The target is a HicB-like antitoxin domain protein from the Terrabacteria group: MSEKDIEYYLALPYKVVLHPAQEGGYVAEIPDLPGCLTQGETIEEAINMIQDAKVCWLRSALEDGVEIPEPGQTLDEYSGGSTFVGSQK

The starting binder is a nanobody, numbered sequentially along its chain: QVKLEESGGGLVQAGGSLRLSCAASERSVIYYNMAWFRQAPGAEREFVAVISALGSFTYYADSVKGRFTISRDNAKVTVYLQMNNLKREDTAVYFCAVLRDYEIETDPDDVDYWGQGTQVTVSS

Folding the sequences together gives this model.
């Protein structure tokens, strides 16, 4: 049974990216889930809050029937392009 | 169909404490932000507190901040409201609510599902 429910996506290794904010604190985002981002005063707070945002993003996407990008699929497509960095030969 | 059942209301003297519970019929509720609202007779429902799906953040109305604590137990699919130092102005029907959106919602028009409510009455 290959049903892709919320528990399927929650088990996938989505990466989290942290950015220091200019006013202080951190913005956390999940690049493979467009618009999935949050803010925290500390790194720990931002990491905890982005996990909450991920749950809500995935739940909403499933409810609306929106296609959900998977991290391994995106990396495979991008890796093909990285062999051209700096190569002009 | 999601059903929310509040319990723990009752009559209490000013300065006293009560703990409200809200049990959900569907396990899917653990993936939603949850809130408490309240409504006094003849008034609009007003926001009390909200907790995120995983419990990573909470937010309170100014009138209850420092006195009320929202919490949740996702294993039991239940949300709690601990109410301390109760005042006469806390008298209301308290409603458990499921919130659809990612953002903290304090507008009752943005609530997906309401419980039936539990009466809290604070006397002299």
């Amino acid at each position: 049974m290959s049903e892709k429910d919320i528990e399927y996506y929650l088990a996938l290794p989505y990466k989290v990216v942290l950015h220091p904010a200019q006013e202080g604190g951190y913005v956390a985002e999940i690049p493979d889930l467009p618009g999935c981002l949050t803010q925290g005063e500390t790194i720990e707070e931002a990491i905890n809050m982005i996990q909450d945002a991920k749950v809500c993003w995935l739940r909403s996407a499933l409810e609306d029937g929106v296609e959900i990008p998977e991290p391994g699929q995106t990396l495979d497509e991008y890796s093909g392009g990285s062999t051209f960095v700096g190569s002009q030969k | 169909q999601v059903k929310l059942e509040e319990s723990g209301g009752g009559l209490v003297q000013a300065g006293g404490s009560l703990r409200l519970s809200c049990a959900a019929s569907e396990r899917s509720v653990i993936y939603y932000n949850m809130a408490w609202f309240r409504q006094a007779p003849g008034a609009e429902r007003e926001f009390v507190a909200v907790i995120s799906a995983l419990g990573s953040f909470t937010y309170y109305a100014d009138s209850v901040k420092g006195r009320f604590t929202i919490s949740r137990d996702n294993a039991k699919v239940t949300v709690y409201l601990q109410m301390n130092n109760l005042k006469r102005e806390d008298t209301a029907v308290y409603f458990c609510a499921v919130l659809r959106d990612y953002e903290i919602e304090t507008d009752p028009d943005d609530v997906d599902y309401w419980g039936q409510g539990t009466q809290v009455t604070v006397s002299s």

The site is a helical surface including target residues I6, E7, L10, N48, M49, Q51, D52, V55, C56, R59 and E63. All structures and binding effects are computed estimates, untested by experiment. Below, every change is in the nanobody, and the residues it touches are the target's.

S52 in CDR2 packs against and hydrogen-bonds to target D52. Is S52R likely to improve, impair or maintain binding? It likely impairs it severely, leaving no reliable pose. Arginine complements the charge but is probably too bulky here.

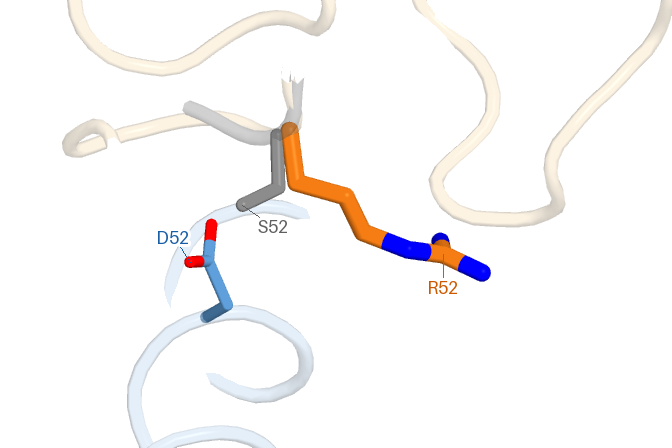
S52R overlaid on the earlier pose near target D52, with the old side chain gray, the new orange and target residues blue. These views use one predicted model apiece and draw its polar contacts as dashes; the text follows the consensus of the predictions, so the two can differ.

S56 in CDR2 touches N48 and bonds to D52 through side chain and backbone. Would S56G hurt the modeled grip? Yes. Only the backbone bond survives, suggesting that side-chain contact matters here.

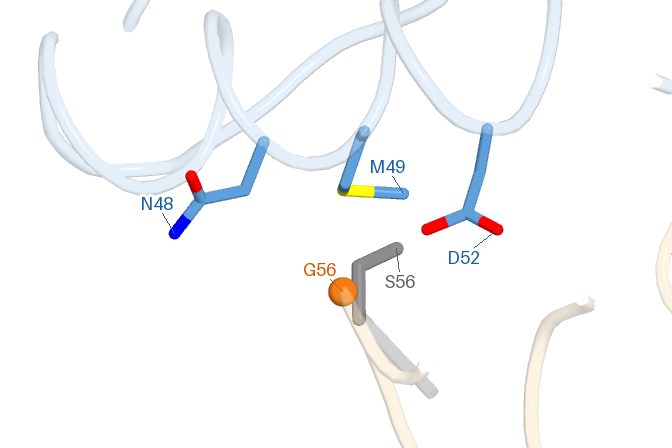
S56G with target N48, M49 and D52.

Y31 in CDR1 packs against I6, V55 and R59 and hydrogen-bonds to E7 and R59, while A53's backbone bonds to D52. How does Y31S/A53I/S56G compare with the running best? It is predicted to fall far short, with no dependable placement. Losing the ring may contribute, alongside the already unfavorable S56G.

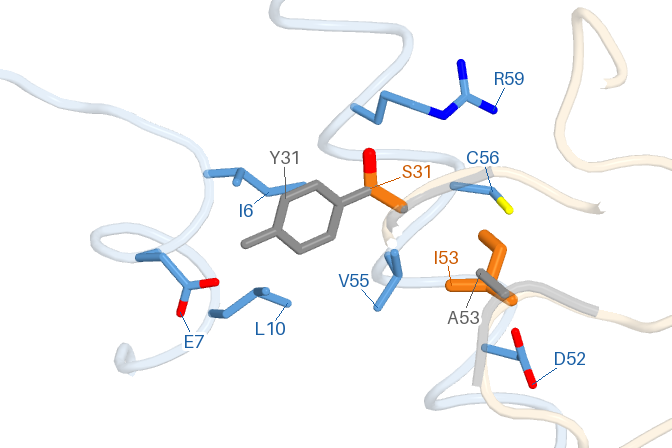
Y31S and A53I overlaid on the earlier pose near target I6, D52, V55 and R59.

Y31M/G55R/S56Y replaces that ring, the serine bonded to D52, and a CDR2 glycine grazing D52. Does it qualify as an improvement? No, predicted binding drops sharply and the pose is uncertain. No single change can be blamed.

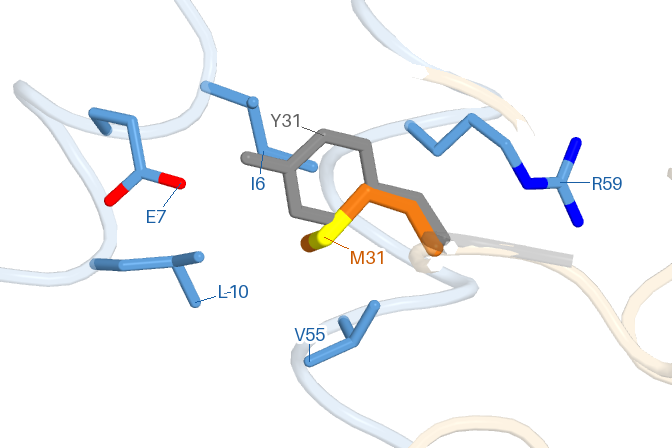
Y31M overlaid on the earlier pose near target I6, E7, L10, V55 and R59.

What does Y31W alone, replacing the tyrosine against I6, V55 and R59, do to the modeled complex? It strengthens it and becomes the running best. Tryptophan gives up the E7 hydrogen bond but packs against I6, E7, L10 and V55, keeping the backbone bond to R59. Its broader ring probably covers this largely nonpolar patch better. In CDR3, R100 also gains salt bridges to E63 and D64.

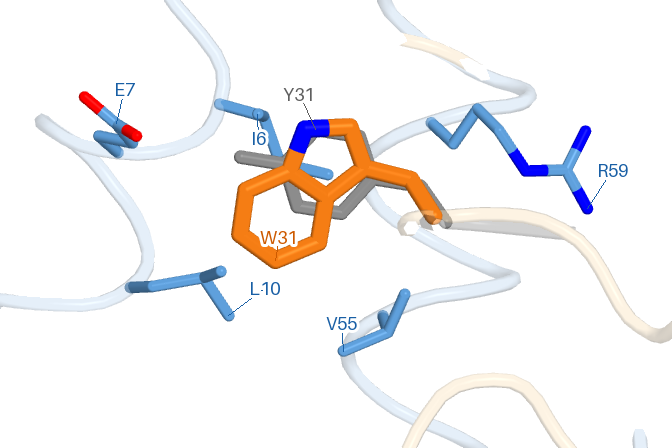
Y31W with target I6, E7, L10, V55 and R59.

S52 bonds to D52, F57 in CDR2 rests on M49, and E105 in CDR3 has no steady contact. Is S52A/F57Y/E105F predicted to strengthen or weaken binding? To weaken it. Alanine still touches D52 but cannot bond through its side chain, a plausible cause, though the M49 contact and R100's bridge to D64 also disappear.

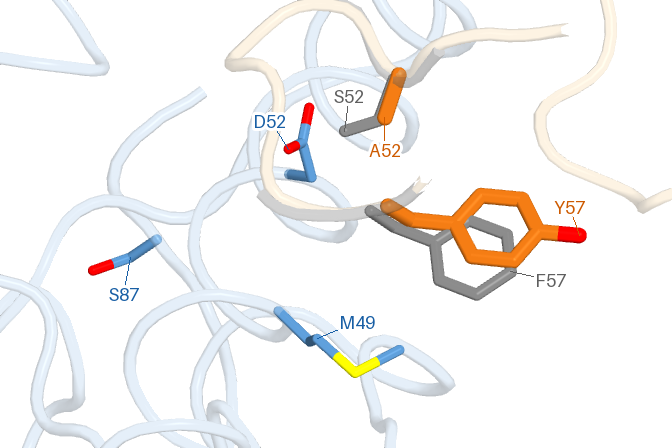
S52A and F57Y with target M49, D52 and S87.

W31Y/S56R/F57V alters the residues covering L10, bonding to D52 and resting on M49. What is the likely effect? Binding is likely much impaired, with no credible pose. Undoing the tryptophan gain probably explains only part of this.

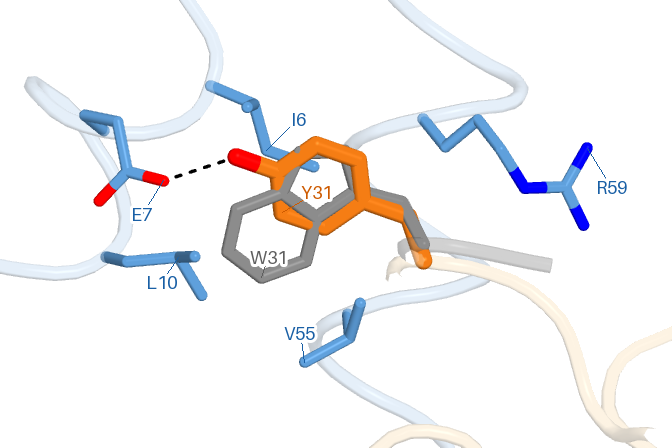
W31Y with target I6, E7, L10, V55 and R59.

G55 only brushes D52, and nanobody Y59 and I104 make no lasting contact. Would G55E/Y59R/I104M hurt the grip? No, predicted binding holds steady. The replacements stay equally peripheral and are not kept.

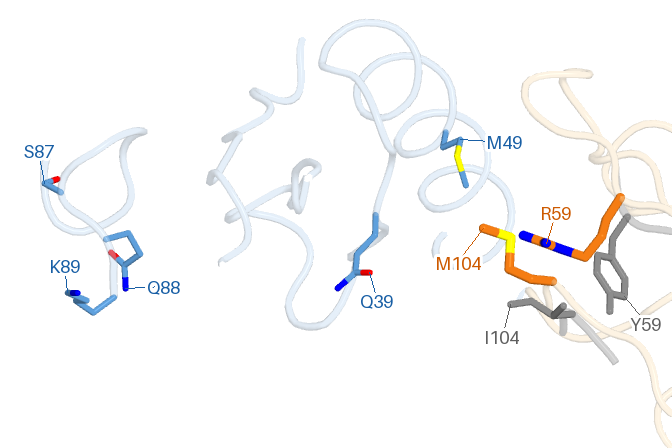
I104M and Y59R with target Q39, M49, S87, Q88 and K89.

Y32 in CDR1 contacts R59 and E63, S52 bonds to D52, and L54 in CDR2 packs against Q51, D52 and V55. How does Y32L/S52R/L54Y compare with the running best? Its predicted affinity is far lower, and its placement unresolved. S52R could account for that by itself.

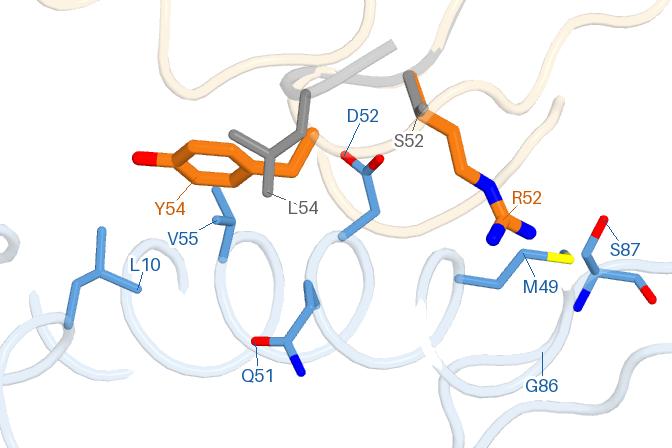
L54Y and S52R overlaid on the earlier pose near target Q51, D52 and V55.

L54Y/Y59S/E105Y replaces that leucine and two residues without steady contacts. Does it count as an improvement? No, modeled binding falls steeply. Y54 keeps leucine's partners, but F57 leaves M49 and R100 loses its bonds to R59 and E63. The larger ring may disturb the fit, though this mutant does not isolate it.

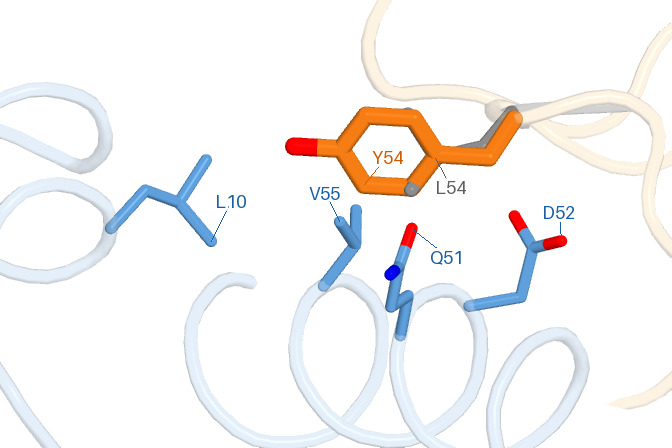
L54Y with target L10, Q51, D52 and V55.

R100 bridges to E63 and D64 and bonds through its backbone to R59, whose like charge lies close. What does R100I do to predicted strength? It weakens it. The backbone bond remains, but the bridges and F57's M49 contact go. Losing the attraction apparently outweighs relieving the repulsion.

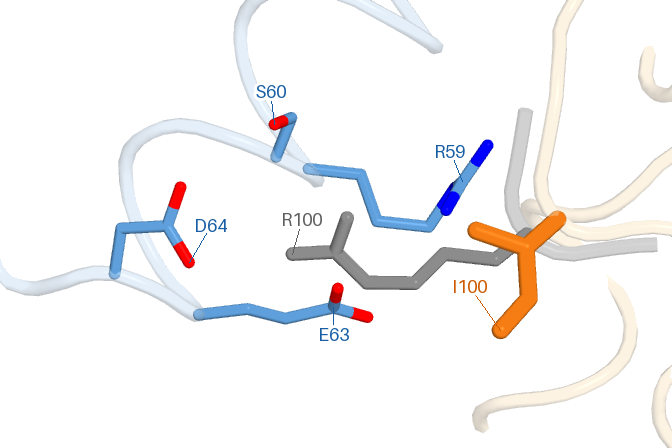
R100I with target R59, S60, E63 and D64.

S52 and S56 hold D52, while Y102 in CDR3 touches C56, V85 and G86. Is S52R/S56Y/Y102Q predicted to strengthen or weaken binding? To weaken it greatly, without a trustworthy pose. S52R again obscures what the other changes do.

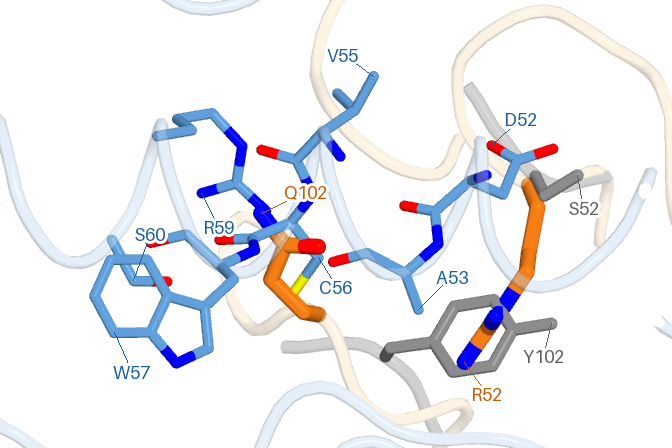
Y102Q and S52R overlaid on the earlier pose near target D52, C56 and R59.

Nanobody A53 offers D52 a backbone hydrogen bond. Does A53P improve, impair or maintain binding? It likely maintains it, and the running best stands. Proline cannot donate that bond, but its new packing against V55 and C56 seems to compensate.

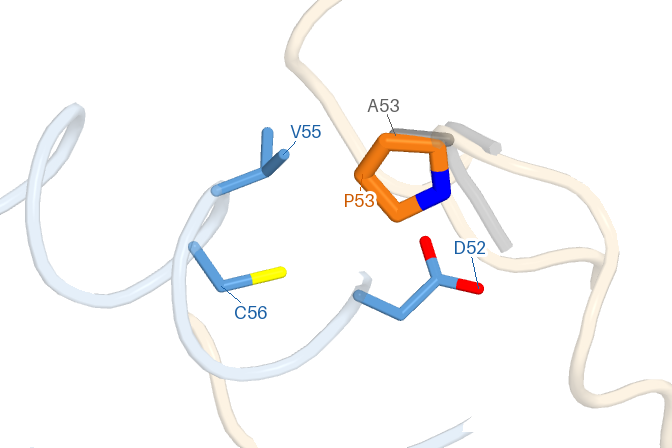
A53P with target D52, V55 and C56.

Would S52D, replacing the hydroxyl bonded to target D52, hurt the modeled grip? Yes, badly, and no convincing pose emerges. Two neighboring carboxylates probably repel.

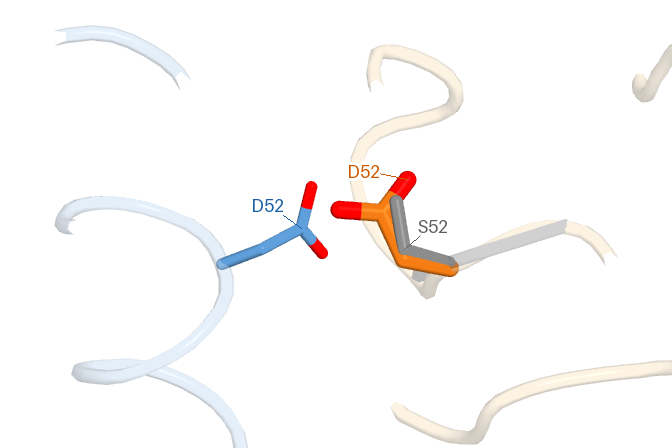
S52D overlaid on the earlier pose near target D52.

W31 covers I6, E7, L10 and V55. How does W31F compare with the running best? It is predicted to fall short. Phenylalanine touches the same residues, and nanobody R27 gains a bridge to E7, so the contacts alone do not explain the loss. The smaller ring may cover less surface.

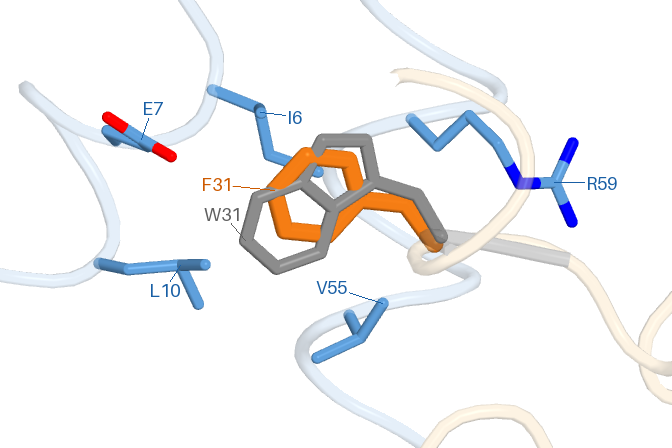
W31F with target I6, E7, L10, V55 and R59.

S52G removes the serine side chain bonded to D52. Does it qualify as an improvement? No, expected binding drops sharply. Glycine scarcely reaches D52, and S56 loses its side-chain bond there too, suggesting that S52 helps organize the loop.

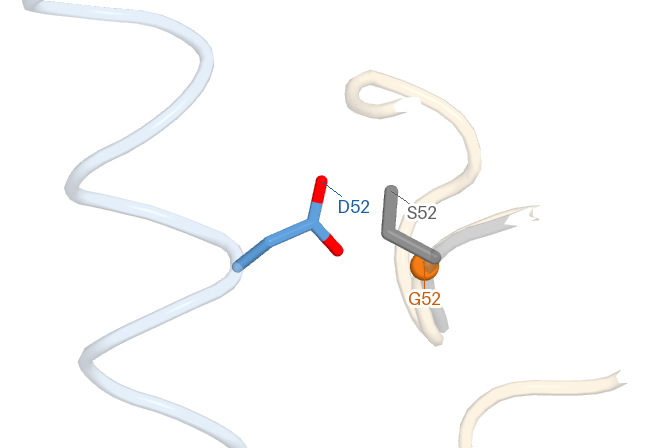
S52G with target D52.

A53 and S56 bond to D52, S56 also touches N48 and M49, and F57 rests on M49. What does A53P/S56Y/F57Y do to the modeled complex? It strengthens it, and all three changes join the running best. The pose shifts: P53 packs against V55 and C56, Y56 against N48 and D52, and Y57 against M49. Y56 keeps the backbone bond to D52, while R100's salt bridges disappear. Broader packing may outweigh the lost polar contacts. A53P alone was neutral, and neither tyrosine is isolated.

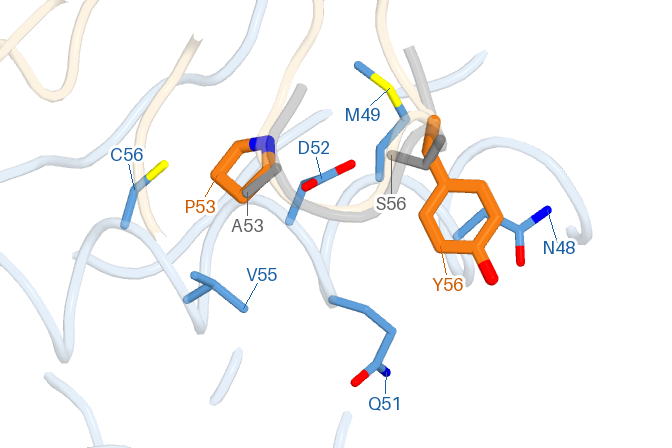
S56Y and A53P with target N48, M49, Q51, D52, V55 and C56.

N33 in CDR1 lightly touches C56 and R59. Is N33Y predicted to strengthen or weaken binding? To strengthen it, and the change is kept. Tyrosine packs against C56, probably filling space that asparagine left open, although Y102 loses a contact with S60.

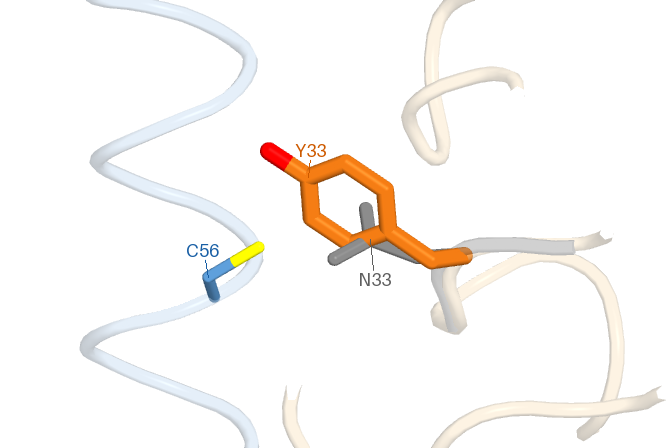
N33Y with target C56.

The overall best carries Y31W/N33Y/A53P/S56Y/F57Y and is predicted to bind far better than the start, with a confidently modeled interface: QVKLEESGGGLVQAGGSLRLSCAASERSVIWYYMAWFRQAPGAEREFVAVISPLGYYTYYADSVKGRFTISRDNAKVTVYLQMNNLKREDTAVYFCAVLRDYEIETDPDDVDYWGQGTQVTVSS

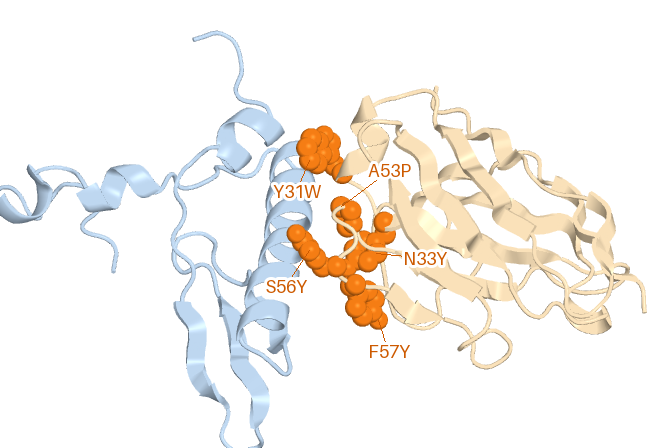
The final complex, with the target pale blue, the binder pale orange and side chains differing from the start as orange spheres.

For this target, the predictions favor broad packing around a small polar anchor. That anchor is nanobody S52, hydrogen-bonded to target D52 with support from the backbones of positions 54 and 56. Position 31 prefers tryptophan over tyrosine or phenylalanine on the I6, L10 and V55 patch, and position 33 favors tyrosine against C56. Proline at 53 and tyrosines at 56 and 57 work as a set along the helix from N48 to C56.

The models also support retaining L54 against Q51 and V55, and Y32 and R100 beside R59 and E63, though neither L54 nor Y32 is changed alone. They disfavor arginine, aspartate or glycine at 52, glycine at 56 and isoleucine at 100, and show no gain from the changes tried at the peripheral nanobody positions 55, 59, 104 and 105.